# Mutating a nanobody against a thymidylate kinase-like protein

The target is a thymidylate kinase-like domain-containing protein from the unclassified Parcubacteria group.

Target sequence: MITIIEGVDGTGKSTLCQNLVRNLGGIVYATPPKILTEERKKIDRFSSPQESFAFYSRGIEIAFAEINQLSKLHRCIFVDRYWISTVATHLALGAKIEVAEMVKYEDPNFFTVFLTINIKKQSLRFSKRGMTDGDQKLLKHFDEVQDNFCRLIKSHCRSHLVVDTSEFSEIEVCSLVLKYLKPRL

Starting nanobody, numbered sequentially rather than by an antibody scheme: QVQLVESGGGLVQAGGSLRLSCAASRRTSSIYEMAWFRQAPGKEREFVAKIVLNLGTTTYGDSVKGRFTISRDKGKNTVYLQMDSLKPEDTAVYYCAALRAYVSEVTVENVDYWGQGTQVTVSS

All structures and binding changes here are computational predictions, not measurements.

## Round 1: V111N

The backbone of Val111, in the binder's CDR3, hydrogen-bonds to target Lys179. V111N would impair recognition of the target. True?

Prediction: True, and severely. No reliable pose emerges. A backbone bond does not explain this, but valine may help shape the loop.

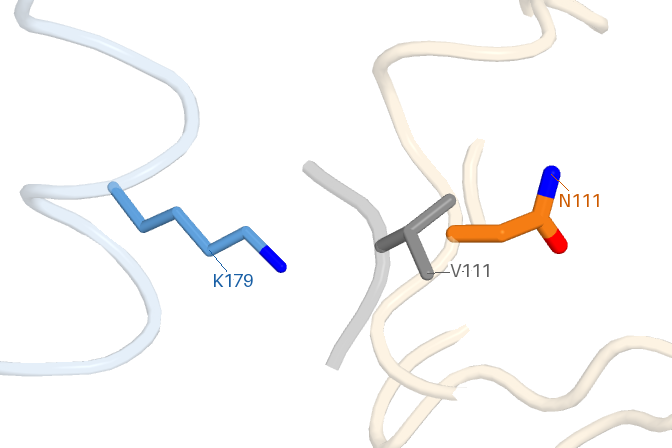
V111N near target Lys179, with the old side chain gray, the new one orange and target residues blue. In every panel, a dashed line is a polar contact in that particular model; the text goes by what most predictions agree on, which may be fewer bonds.

## Round 2: Y32K and S104D

In CDR1, Tyr32 touches and hydrogen-bonds to target Asp164. In CDR3, Ser104 rests against target Ser159 and His160 and bonds to the backbones of Arg158 and His160. Does the nanobody bind better with Y32K and S104D?

Prediction: No, worse. Lys32 forms a salt bridge with Asp164 but loses the ring's packing, while Asp104 drops the Arg158 bond. Either loss could be responsible.

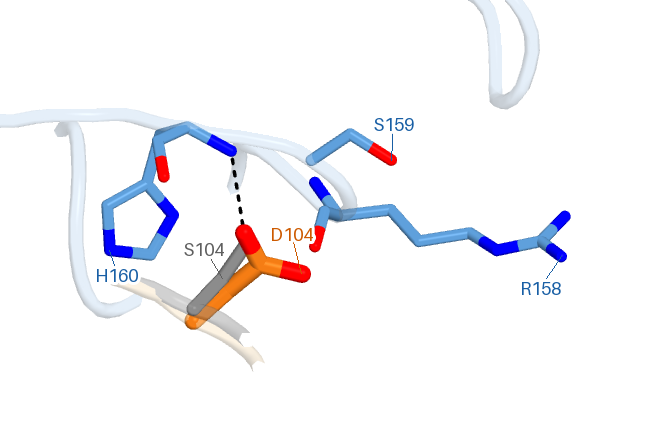
S104D beside target Arg158, Ser159 and His160.

## Round 3: L99R and S104A

Leu99 in CDR3 only grazes target Tyr180, while Ser104 bonds to target Arg158 and His160. If we make L99R and S104A, do we lose affinity?

Prediction: Yes, affinity falls sharply, and no dependable complex forms. The added charge or the missing hydroxyl could be the cause.

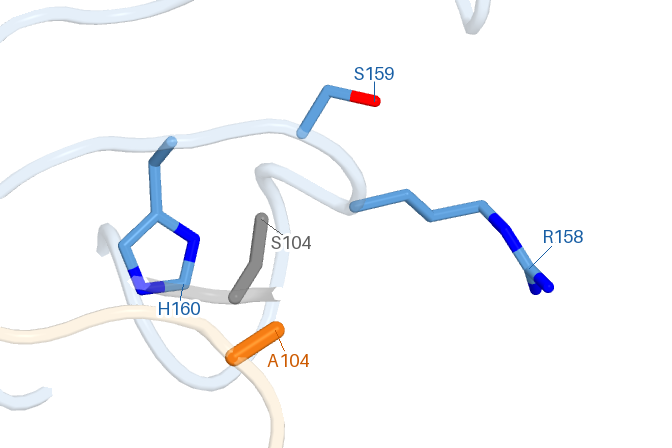
S104A beside target Arg158, Ser159 and His160.

## Round 4: Y32S and A101G

Tyr32 meets target Asp164, and Ala101 in CDR3 sits against target Leu161. Would you say Y32S with A101G makes a better or a worse binder?

Prediction: A much worse binder, with no convincing pose. Both mutations remove packing surface, and glycine may also loosen the loop.

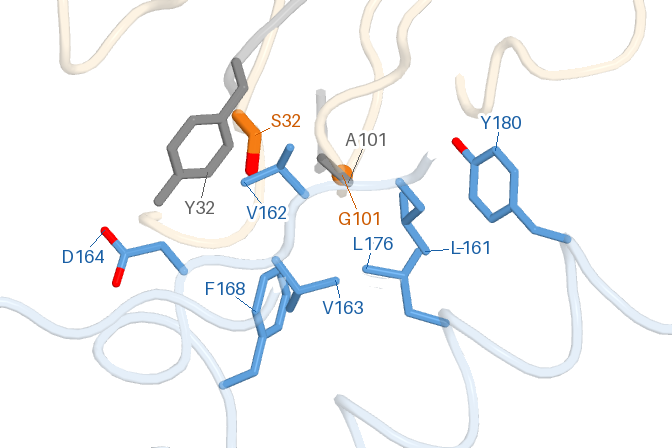
A101G and Y32S near target Leu161, Asp164 and Phe168.

## Round 5: V103N and D112E

In CDR3, Val103 leans on target Tyr180, and Asp112 forms a salt bridge with target Lys179. Tell me, does the V103N, D112E variant gain or lose affinity?

Prediction: It loses a great deal, and its placement is uncertain. One mutation makes a hydrophobic contact polar and the other lengthens an acid; this round cannot separate them.

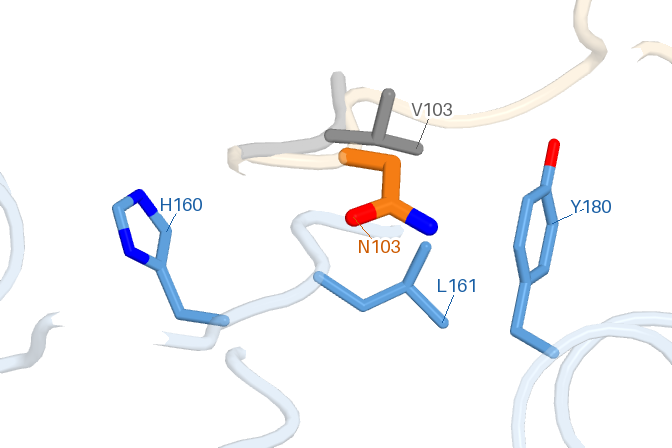
V103N among target His160, Leu161 and Tyr180.

## Round 6: V103N

Now only Val103, the neighbor of target Tyr180, changes. What is the effect of V103N on binding?

Prediction: Negative. Asn103 touches target Leu161 and Tyr180, a hydrophobic setting that probably suits an amide poorly. Binder Ala101 and Tyr102 gain contacts, but the Tyr32 hydrogen bond goes, as does packing against target Ser159 and Pro183.

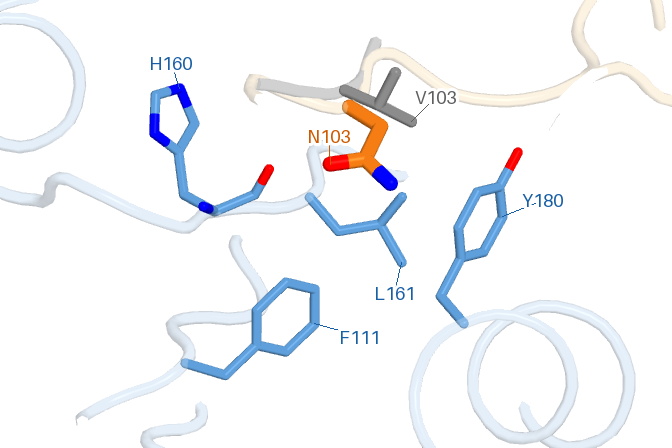
V103N among target Phe111, His160, Leu161 and Tyr180.

## Round 7: Y32F

Tyr32 both touches and hydrogen-bonds to target Asp164. Removing its hydroxyl with Y32F would impair recognition. True?

Prediction: Not true; recognition improves. Phe32 gives up the bond but lies against target Asp164, Glu167 and Phe168, suggesting that ring packing matters more here. Y32F joins the parent sequence.

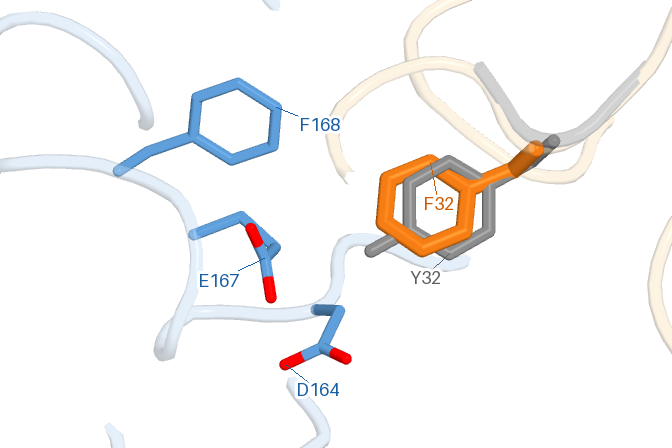
Y32F against target Asp164, Glu167 and Phe168.

## Round 8: Y102W

Tyr102 in CDR3 packs against Val162 on a target strand, and their backbones hydrogen-bond. Is binding better with Y102W?

Prediction: No, worse. Trp102 keeps both interactions and also reaches target Cys150, so the contacts leave the decline unexplained.

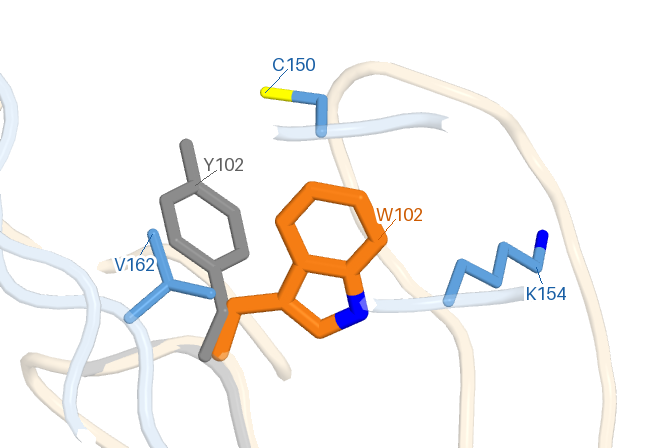
Y102W near target Cys150, Lys154 and Val162.

## Round 9: D112Q

Asp112 pairs with Lys179 on a target helix. If we make D112Q, do we lose affinity?

Prediction: Yes, heavily, and no trustworthy pose remains. Glutamine is neutral and longer, so it probably cannot reproduce the close charge pairing.

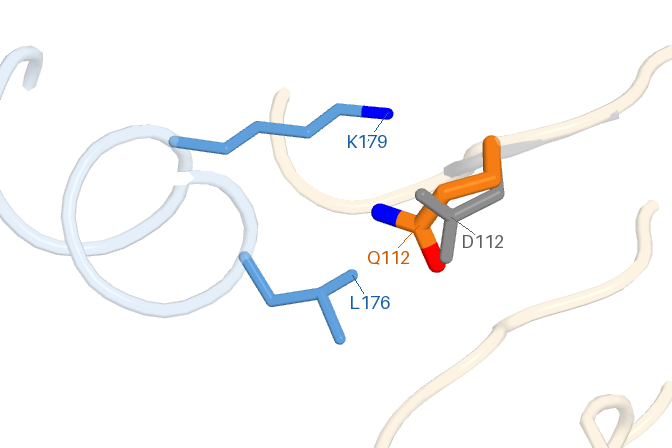
D112Q laid onto the parent's pose, near target Leu176 and Lys179.

## Round 10: S30R

Ser30 in CDR1 touches Phe168 in a target loop. Does S30R give us a better or a worse binder?

Prediction: A better binder. Arg30 keeps that contact, hydrogen-bonds to the backbone of target Glu167 and forms a salt bridge with target Glu172. Its reach and positive charge appear to suit this acidic patch. S30R enters the parent sequence.

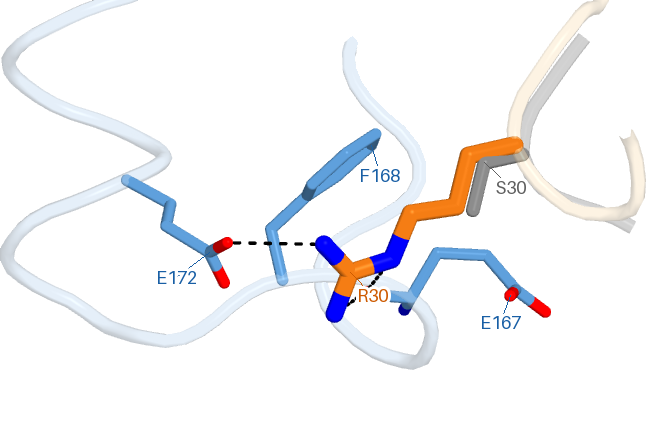
S30R beside target Glu167, Phe168 and Glu172.

## Round 11: S29T and L99R

In the parent sequence, Ser29 of CDR1 just brushes target Glu167, as Leu99 does target Tyr180. Does the S29T, L99R variant gain or lose affinity?

Prediction: It loses substantially. Thr29 hydrogen-bonds to Glu167 and binder Tyr102 reaches target His160, but Arg99 adds no contact and binder Phe32 loses its packing. L99R, shared with round 3, is a suspect, though it has not been tried alone.

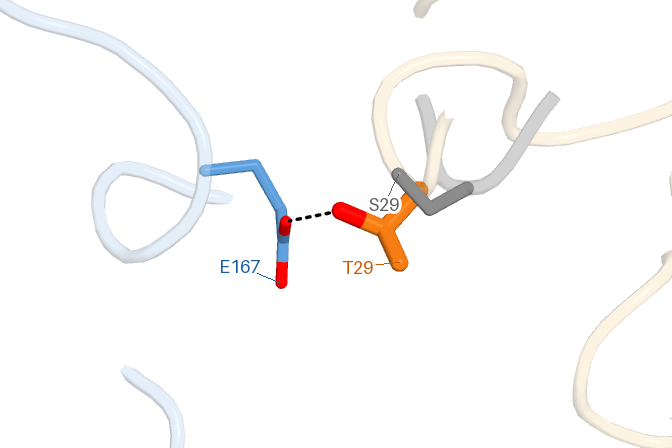
S29T beside target Glu167.

## Round 12: R30S and F32A

Arg30 and Phe32 together cover target Asp164, Glu167, Phe168 and Glu172. What do R30S and F32A do to binding?

Prediction: The effect is strongly negative. Ser30 retains only Phe168, Ala32 makes no lasting contact, and binder Glu109 leaves target Pro183. Short side chains apparently cannot span this patch.

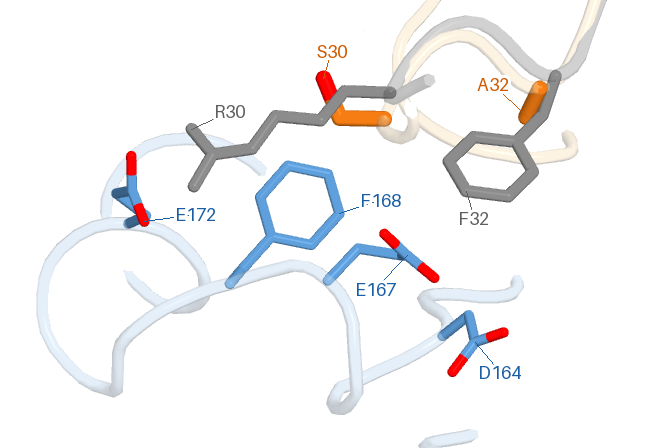
R30S and F32A facing target Asp164, Glu167, Phe168 and Glu172.

## Round 13: D112E

Asp112 holds its salt bridge with target Lys179. D112E, which keeps the charge, would impair recognition. True?

Prediction: True, and greatly. Glu112 preserves the bridge, packs against Lys179 and hydrogen-bonds to target Tyr180, but binder Val111 loses its backbone bond to Lys179. The extra carbon may displace the loop, so length seems to matter even with the charge intact.

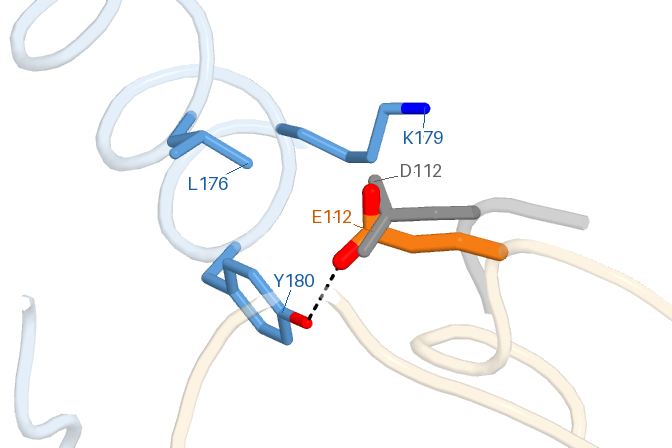
D112E near target Leu176, Lys179 and Tyr180.

## Round 14: L55N and Y102W

Leu55 in CDR2 has no stable target contact, while Tyr102 pairs with target Val162. Does the nanobody bind better with L55N and Y102W?

Prediction: Yes, better. Asn55 makes no steady contact either. Trp102 keeps Val162 and now touches target Asp164, rather than Cys150 as in round 8. The difference could reflect Asn55, the Arg30 acquired since, or both, so neither new mutation earns sole credit. Both join the parent sequence.

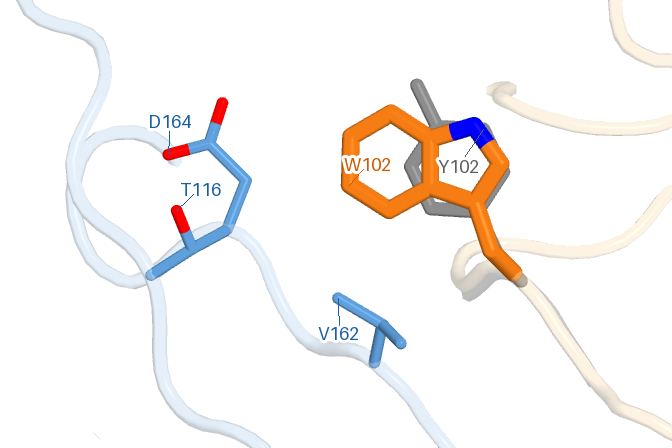
Y102W near target Thr116, Val162 and Asp164.

## Round 15: R30N and W102Y

Arg30 engages target Glu167, Phe168 and Glu172, and Trp102 meets target Val162 and Asp164. If we make R30N and W102Y, do we lose affinity?

Prediction: Yes, by a wide margin. Asn30 keeps only Phe168, and Tyr102 only Val162. Both losses may contribute.

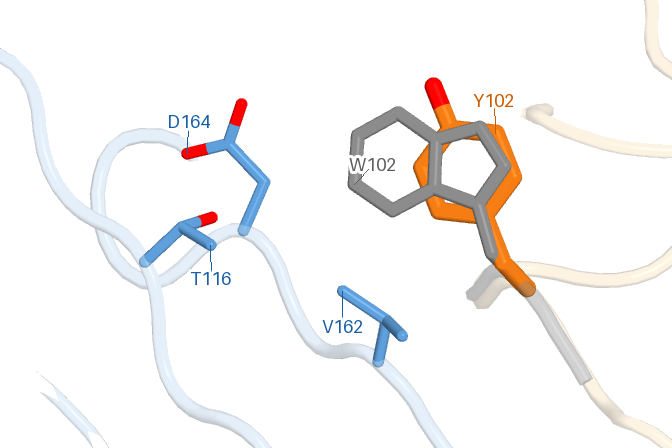
W102Y near target Thr116, Val162 and Asp164.

## Round 16: R100N

Arg100 in CDR3 lies against target Phe168 and Leu176. Can you judge whether R100N makes a better or a worse binder?

Prediction: Neither; it stays comparable. Asn100 touches the same residues, suggesting that the charge contributes little. The parent sequence keeps Arg100.

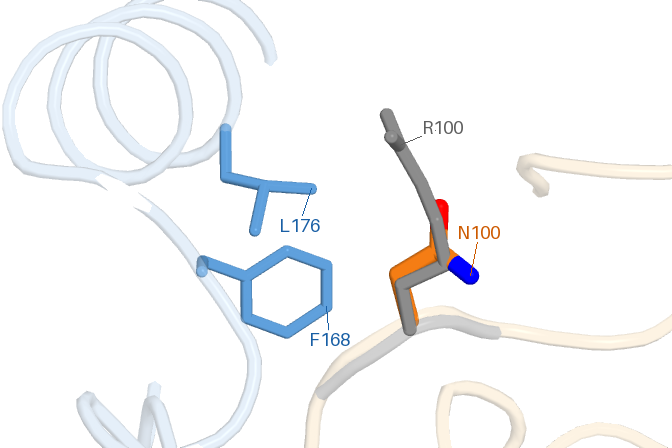
R100N against target Phe168 and Leu176.

## Round 17: R30Q and D112Y

Arg30 and Asp112 form salt bridges with target Glu172 and Lys179, respectively. Tell me whether R30Q with D112Y gains or loses affinity.

Prediction: It loses a great deal, leaving no credible pose. Removing both charge pairs is the likely reason.

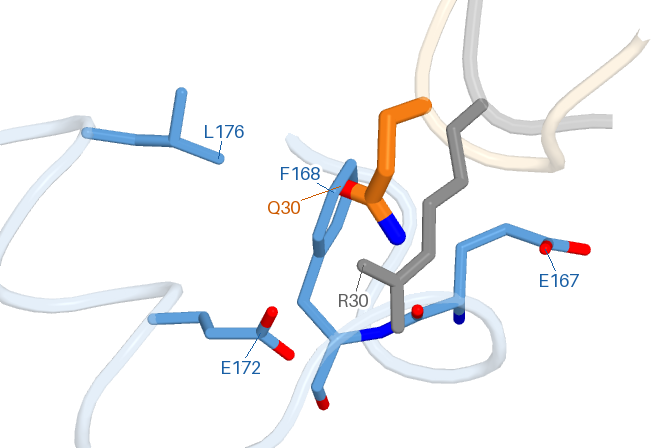
R30Q laid onto the parent's pose, near target Glu167, Phe168, Glu172 and Leu176.

## The final design

The best design comes from round 14 and carries S30R, Y32F, L55N and Y102W. Its interface is confidently modelled, and it is predicted to bind far better than the starting nanobody.

Final sequence: QVQLVESGGGLVQAGGSLRLSCAASRRTSRIFEMAWFRQAPGKEREFVAKIVLNNGTTTYGDSVKGRFTISRDKGKNTVYLQMDSLKPEDTAVYYCAALRAWVSEVTVENVDYWGQGTQVTVSS

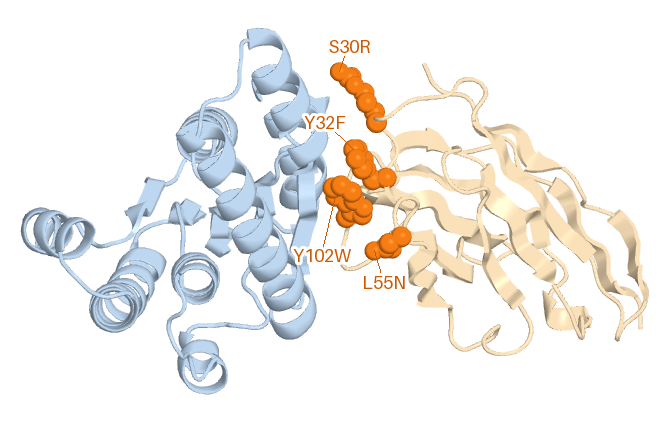
The final complex, with the target pale blue, the binder pale orange and side chains that differ from the start as orange spheres.

## What this target wants

In CDR1, the predictions favor a long, positive arginine at position 30, reaching target Glu167 and Glu172, and a phenylalanine ring at 32, against target Asp164, Glu167 and Phe168.

In CDR3, they favor backbone pairing from positions 102 and 104 to target Val162 and His160, hydrophobic valine at 103 against target Tyr180, and a short acid, aspartate, at 112 for target Lys179. Val111 is best kept, while position 100 tolerates asparagine. Tryptophan at 102 is favored only in the design that also has Arg30 and Asn55.

The predictions argue against asparagine at binder positions 103 or 111, lengthening or neutralizing Asp112, and shortening Arg30. Shrinking Phe32, replacing Ala101 or Ser104, and placing arginine at 99 also look risky, though each appears only in paired mutations.